Design notes: a minibinder against a bacterial adenine methyltransferase

The target was a bacterial adenine methyltransferase, possibly a single domain of the full protein.

Target sequence: MKQKKKLYNIIYADPPWKFKFFADGFPNRTAESHYRVQSLEDLKQMDIPSIMAKDAVLFMWATFPLLPDALDLGRAWGFNFRTVAFTWVKLYKHNYKPFIGMGYYTRANAEIVLLFIRGKPLKRQSNKVEQVLISKIGQHSQKPHEIRERIVQLYGDLPRVELFARSRLGFFPDEEYKGWDVFGDEANHSIEI

Starting binder, the first baseline: GLTEEERAEAAQIAAEMEALFAALENRVFNNPDLSEEDREQDYRVLRQAFQIVAEAILRYFRR

The two are predicted to dock like this:
Amino acid sequence: MKQKKKLYNIIYADPPWKFKFFADGFPNRTAESHYRVQSLEDLKQMDIPSIMAKDAVLFMWATFPLLPDALDLGRAWGFNFRTVAFTWVKLYKHNYKPFIGMGYYTRANAEIVLLFIRGKPLKRQSNKVEQVLISKIGQHSQKPHEIRERIVQLYGDLPRVELFARSRLGFFPDEEYKGWDVFGDEANHSIEI
Amino acid sequence: GLTEEERAEAAQIAAEMEALFAALENRVFNNPDLSEEDREQDYRVLRQAFQIVAEAILRYFRR
């Protein structure tokens, strides 16, 4: 019997860039960030096309310093850039002001989610999805869970996977990851690439 | 309206964004591995992204 292979219409990624000096602050936090980092060339070699449906969308996190690298990666994975889908305005945890960091303020204040497509554009299920999210930073460089919810609101209940997902204490909270397969850090992969 | 402190913060953020945008434009301009089509697209993406983020930050300050 032929093994069925699940293909995804929605791919959501937060790539672990090798030189993450702009991702969420300065490198003196490396002891708390026990996740693998990969060079751009290593990321380009991942066989993402093998898990993509014919018509697929890629949502990719990027910071401004790495924006050219993110565009390069999307092209290497076989997608064509479409637009900036989401913008996260990051707030300080305690005073709700935007981050202001030394010499890299735009990297610290906001991160964006790029939208790429492959094949025919997917049908949108809503035109009421907010592009901008203004919210507090989480622990350990966590991205806001609201983006998963917005992606599902935008495209509906399609086969979907998060790449480079980071678990919390070895698990992925059911409510935040409902309907998502995951490929993540050291724990609890739901797919193999 | 904005307080004087908020105006100073916004001005500092704008200056940093301008400097970063210029540096990224130079990376795209000087990258020999980009096709002309990809180079033009990357320029457009950089401008779109900076405009979107600048507007999002201003939205926060106007709240």
């Amino acid at each position: 019997m032929k093994q069925k292979k699940k293909l995804y219409n929605i791919i959501y990624a937060d790539p672990p860039w090798k030189f993450k000096f702009f991702a969420d602050g300065f490198p003196n936090r490396t002891a708390e960030s026990h996740y693998r980092v990969q060079s751009l060339e290593d990321l380009k070699q991942m066989d993402i096309p093998s898990i993509m449906a014919k018509d697929a969308v890629l949502f990719m996190w990027a910071t401004f310093p790495l924006l050219p690298d993110a565009l390069d990666l999307g092209r290497a994975w076989g997608f064509n850039f479409r637009t900036v889908a989401f913008t996260w305005v990051k707030l300080y945890k305690h005073n709700y002001k935007p981050f202001i960091g030394m010499g890299y303020y735009t990297r610290a204040n906001a991160e964006i989610v790029l939208l790429f497509i492959r094949g025919k554009p997917l049908k949108r299920q809503s035109n009421k999805v907010e592009q901008v999210l203004i919210s507090k930073i989480g622990q350990h460089s966590q991205k806001p869970h609201e983006i998963r919810e917005r992606i599902v609101q935008l495209y509906g209940d399609l086969p979907r996977v998060e790449l480079f997902a980071r678990s919390r204490l070895g698990f992925f909270p059911d409510e935040e990851y409902k309907g998502w397969d995951v490929f993540g850090d050291e724990a609890n992969h739901s797919i193999e690439i | 309206g904005l307080t004087e402190e908020e105006r100073a913060e916004a001005a500092q953020i704008a200056a940093e964004m301008e400097a970063l945008f210029a540096a990224l434009e130079n990376r795209v301009f000087n990258n020999p591995d980009l096709s002309e089509e990809d180079r033009e697209q990357d320029y457009r993406v950089l401008r779109q992204a900076f405009q979107i983020v600048a507007e999002a930050i201003l939205r926060y300050f106007r709240r």

The structures and the binding effects described here were all computed; none of them was measured.

The first design carried L46I, in helix 2 of the binder. It outperformed the starting binder in silico and became the new baseline. Leu46 had packed against the target's Leu67, and Ile46 did the same. Both side chains are greasy and equal in size, differing only in where they branch, so the contact was kept in kind. The listed contacts do not show where the gain came from; a better fit of the branched side chain against Leu67 is one possibility.

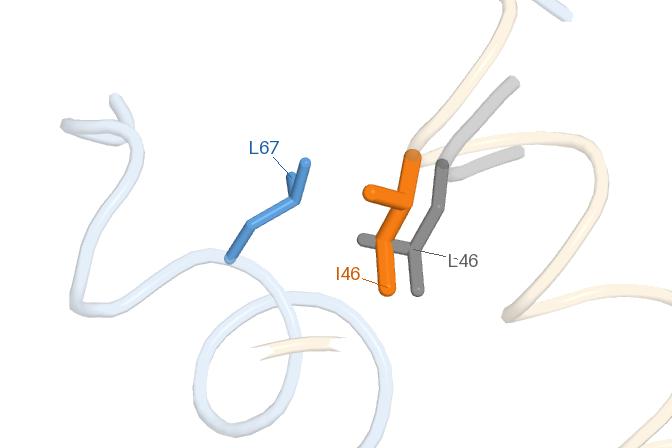
Close-up of L46I, with the old side chain in gray, the new one in orange and the target's Leu67 in blue. The close-ups each come from a single predicted structure, whose polar contacts are dashed; only those that persist from model to model count as bonds in the text.

The next design placed A49H on that baseline, also in helix 2. Predicted binding was strongly reduced, and the baseline stayed as it was. Ala49 had rested its small methyl group on the target's Phe64. With histidine there, the prediction gave no dependable placement of the binder, so no new contacts can be described. The likely problem is that histidine is both larger and more polar than alanine at a spot facing an aromatic ring.

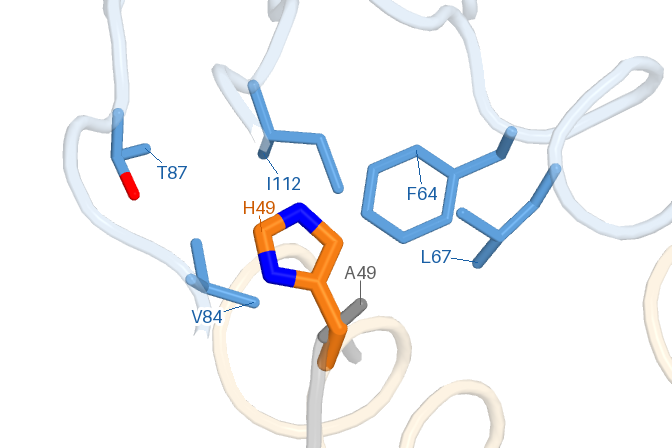
Close-up of A49H, the variant laid onto the earlier design's pose, with the target's Phe64, Leu67, Val84, Thr87 and Ile112.

Y60E changed a residue near the end of helix 2. Predicted binding was essentially unchanged, so the mutation was not carried forward. Tyr60 had packed against the target's Leu91, Pro98 and Ile134, whereas Glu60 kept only Ile134. Losing an aromatic ring and two greasy contacts might have been expected to cost something, but no clear penalty appeared. The contacts do not explain why.

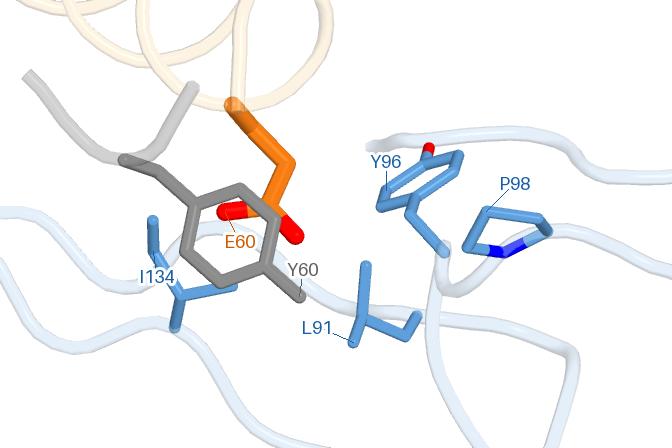
Close-up of Y60E, with the target's Leu91, Tyr96, Pro98 and Ile134.

L20I was a mutation in helix 1. The design was expected to bind about as well as the baseline, which was retained. Leu20 had packed against the target's Pro65; Ile20 packed against the neighboring Phe64 instead. Elsewhere, the binder's Gln48 gained a hydrogen bond with the target's Thr83, while Val28 lost its contact with Pro68. The even result probably reflects the exchange of one greasy side chain for another of the same size.

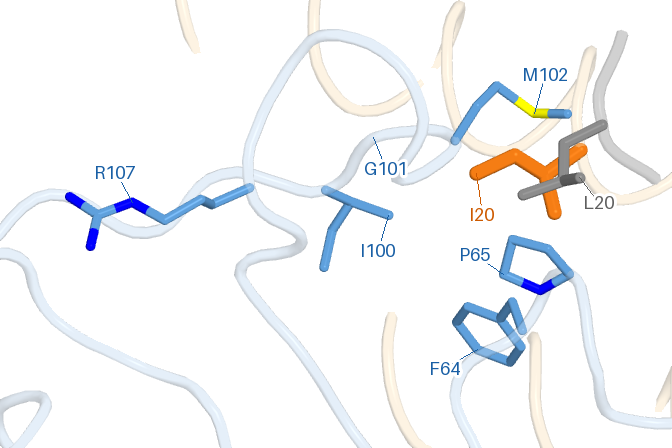
Close-up of L20I, with the target's Phe64, Pro65, Ile100, Gly101, Met102 and Arg107.

D38M, in helix 2, came next. This design was expected to be a weaker binder than the baseline, and it was set aside. Asp38 had packed against the target's Arg75 and formed a salt bridge with it. Met38 still touched Arg75, but an uncharged side chain cannot form that salt bridge. Losing the attraction between opposite charges is the likely reason for the drop.

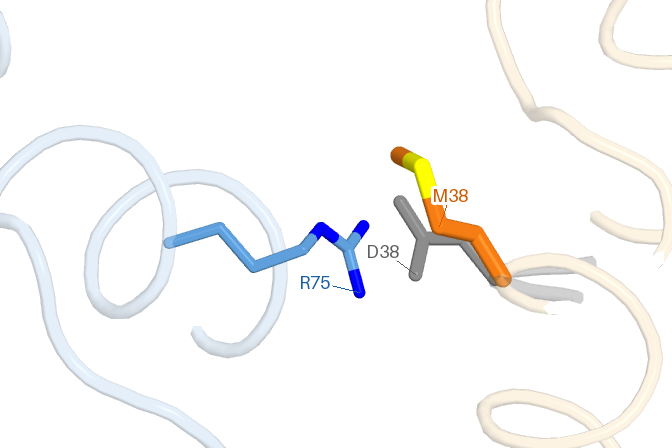
Close-up of D38M, with the target's Arg75.

A49N returned to the alanine in helix 2 that faces the target's Phe64. It underperformed the baseline in silico by a wide margin and was not kept. Once more the predicted complex was too uncertain for its contacts to be read. Asparagine is smaller than histidine but still bulkier and more polar than alanine, so either property could be at fault.

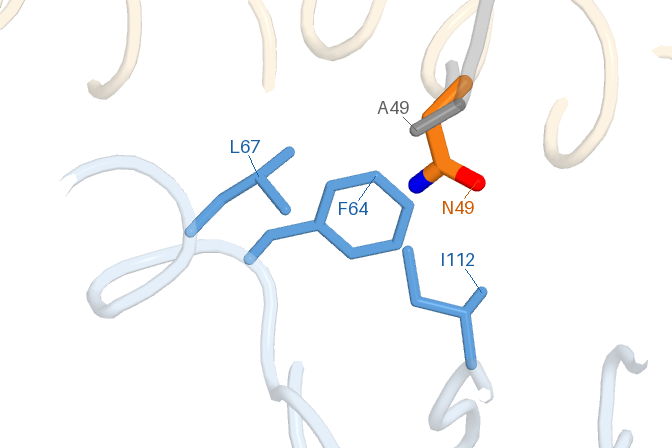
Close-up of A49N, the variant laid onto the earlier design's pose, with the target's Phe64, Leu67 and Ile112.

R27A shortened a long, charged side chain in helix 1. Predicted binding was far weaker, and the baseline kept its arginine. Arg27 had formed a salt bridge with the target's Asp69, made a hydrogen bond to the backbone of Pro65 and packed against Pro68, all despite lying close to the like-charged Arg36. No trustworthy arrangement was predicted for the alanine variant. Alanine has neither the charge nor the length to replace those interactions, which probably accounts for the loss.

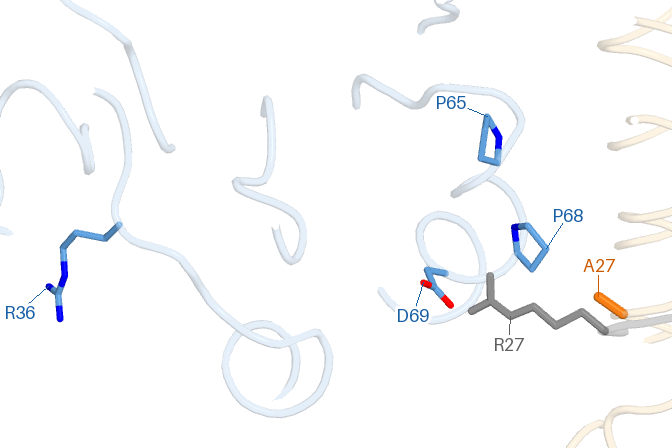
Close-up of R27A, with the target's Arg36, Pro65, Pro68 and Asp69.

I52L exchanged one greasy side chain for another in helix 2. Predicted binding was improved, and the mutation was carried forward, giving a baseline with L46I/I52L. Ile52 had packed against the target's Val84, and Leu52 packed against the same residue. The two side chains are equal in size but differ in shape. Leucine may simply fit better here, although the contact list itself shows no difference.

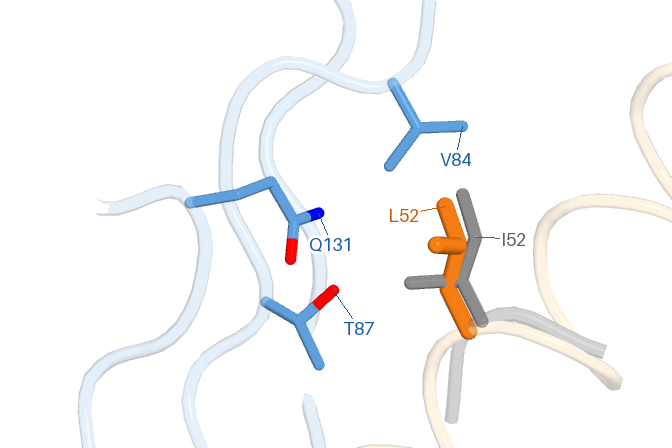
Close-up of I52L, with the target's Val84, Thr87 and Gln131.

A49R put a long, positively charged side chain at position 49, on the new baseline. The design was expected to be a much weaker binder, so alanine remained. The contact between Ala49 and the target's Phe64 could not be compared with a new one, because the variant's position on the target was not predicted with confidence. Arginine's bulk and charge both seem poorly suited to the place of a small methyl group.

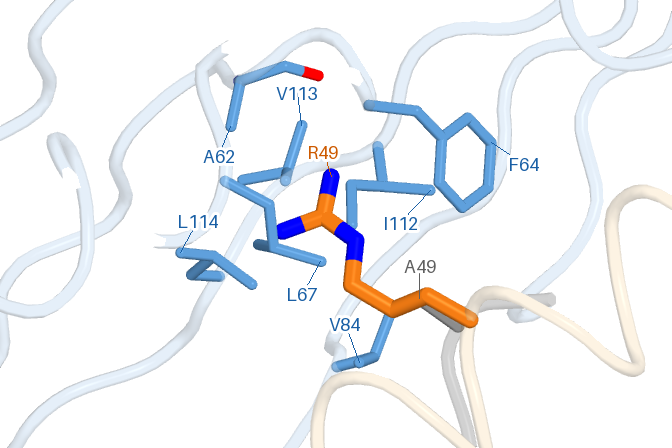
Close-up of A49R, the variant laid onto the earlier design's pose, with the target's Ala62, Phe64, Leu67, Val84, Ile112, Val113 and Leu114.

V53A trimmed a side chain one helical turn further along helix 2. It outperformed the baseline in silico and was adopted, so the baseline now held L46I/I52L/V53A. Val53 had packed against the target's Phe64 and Ala110; Ala53 kept Phe64 but lost Ala110. In helix 1, the binder's Gln12 gained a contact with Ile100. The smaller side chain may have eased a tight fit, though this remains an inference.

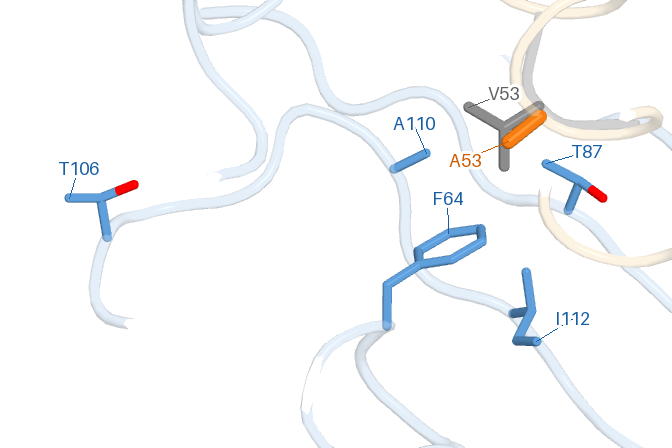
Close-up of V53A, with the target's Phe64, Thr87, Thr106, Ala110 and Ile112.

D42E kept the negative charge in helix 2 but lengthened the side chain by one carbon. Predicted binding was much weaker, and the aspartate stayed. Asp42 had packed against the target's Leu71 and formed a salt bridge with Arg75. For Glu42 the computed complex was not reliable enough to show what replaced them. Since the charge was the same, the extra length is the likelier source of trouble.

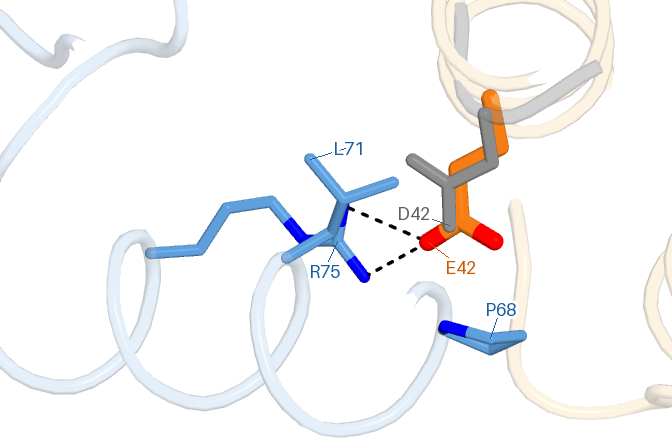
Close-up of D42E, with the target's Pro68, Leu71 and Arg75.

L24G removed a whole side chain from helix 1. The design fell far below the baseline in predicted binding and was dropped. Leu24 had packed against the target's Pro65 and Pro68, while Gly24 made only faint contact with Phe64 and Pro68. The binder's Ala49 gained a contact with Ile112, but Phe50 lost Phe64 and Arg59 lost Val132. Glycine offers no greasy side chain to cover this surface, and it also tends to loosen a helix; either could have contributed.

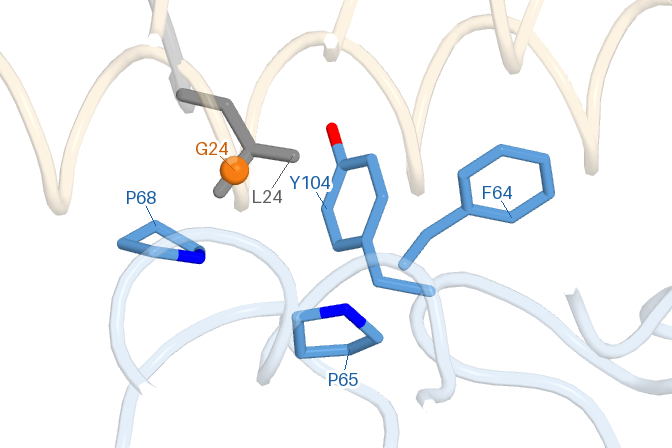
Close-up of L24G, with the target's Phe64, Pro65, Pro68 and Tyr104.

M17I replaced a long, flexible side chain in helix 1 with a shorter, branched one. Predicted binding was greatly reduced, and methionine was retained. Met17 had packed against the target's Met102, but Ile17 held no lasting contact with the target. A new contact between the binder's Tyr60 and the target's Tyr96 did not make up for this. Isoleucine is just as greasy in character, so its shorter reach is a plausible cause.

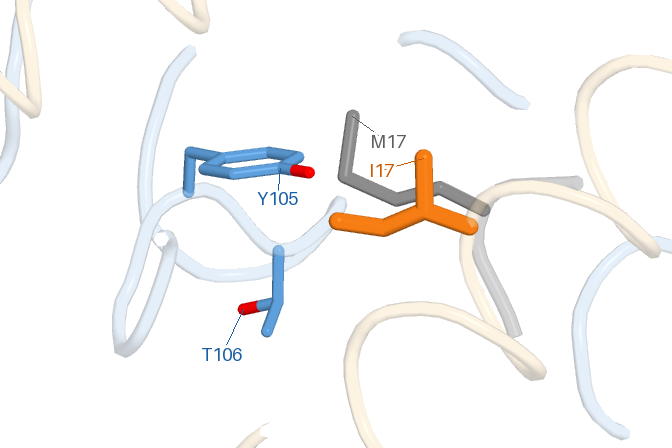
Close-up of M17I, the old binder laid onto the new pose, with the target's Tyr105 and Thr106.

F50S swapped an aromatic side chain in helix 2 for a small polar one. The design was predicted to bind far less well than the baseline, which did not change. Phe50 had packed against the target's Phe64; Ser50 made no stable contact. Other binder residues gained some: Phe21 with Phe64, Val45 with Leu67, and Gln48 through a hydrogen bond with Thr83. These gains evidently did not compensate, probably because serine cannot supply the greasy, aromatic surface that was lost.

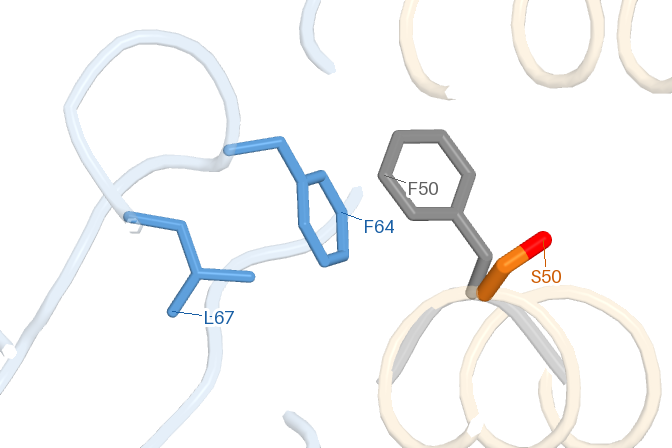
Close-up of F50S, with the target's Phe64 and Leu67.

Y60Q revisited the end of helix 2, this time on the L46I/I52L/V53A baseline. Predicted binding was reduced, and tyrosine stayed. Tyr60 had packed against the target's Leu91 and Ile134, and Gln60 kept both while adding Pro98. Its own contacts therefore do not explain the decline. Losses appeared elsewhere: the binder's Gln12 no longer met Ile100, and Arg59 no longer met Val132.

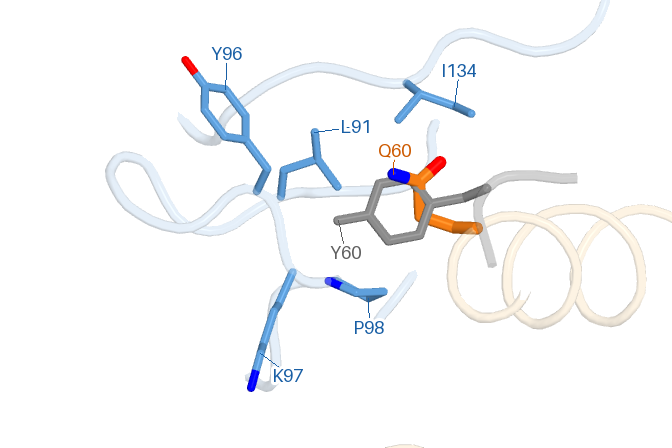
Close-up of Y60Q, with the target's Leu91, Tyr96, Lys97, Pro98 and Ile134.

A56I enlarged a small residue in helix 2. The design was expected to be a far weaker binder and was not carried forward. Ala56 had packed against the target's Val132, but no firm pose emerged with isoleucine in its place. Both residues are nonpolar, so the added bulk is the more likely obstacle.

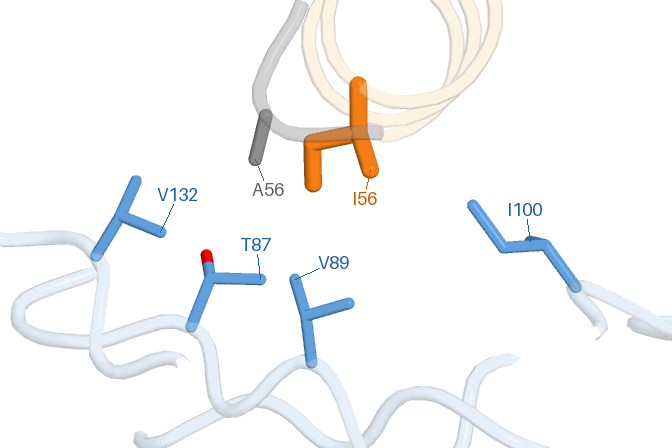
Close-up of A56I, with the target's Thr87, Val89, Ile100 and Val132.

The best design overall was therefore the baseline carrying L46I/I52L/V53A, with predicted binding far stronger than that of the starting binder.

Final binder sequence: GLTEEERAEAAQIAAEMEALFAALENRVFNNPDLSEEDREQDYRVIRQAFQLAAEAILRYFRR

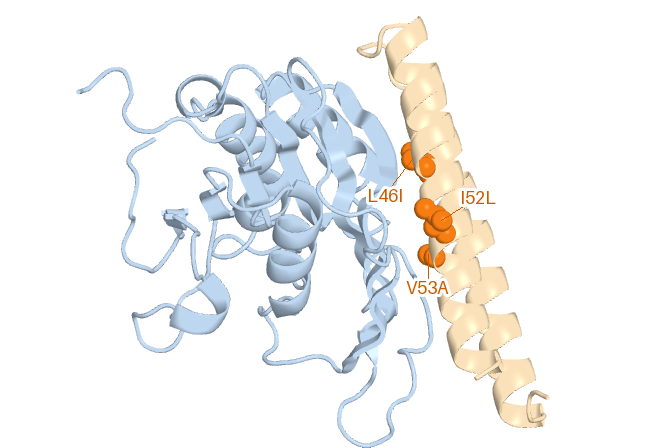
The whole final complex, with the target in pale blue, the binder in pale orange and the changed side chains at positions 46, 52 and 53 as orange spheres.

For this target, the predictions favor a greasy core flanked by well-placed charges. In helix 1, Leu24 should stay large and greasy against Pro65 and Pro68, and Met17 should keep its length near Met102. Position 20 accepted either leucine or isoleucine. In helix 2, Phe50 should remain a greasy aromatic against Phe64, while isoleucine at 46 and leucine at 52 were preferred over the reverse choices.

Small residues matter just as much. Alanine was favored at 49 and 53, both facing Phe64, and at 56, beside Val132. Histidine, asparagine and arginine all failed to improve on alanine at 49, each with a large predicted loss, so bulk and polarity are best avoided there. At 56, the warning rests on isoleucine alone.

The charges need the right partner and the right length. Arg27 pairs with the target's Asp69, while Asp38 and Asp42 pair with Arg75. The predictions argue against removing the charge at 27 or 38, and against lengthening the side chain at 42 even with its charge intact. Position 60 is less settled: glutamate was neutral on an earlier baseline and glutamine was worse on a later one, so tyrosine is the cautious choice rather than a proven need.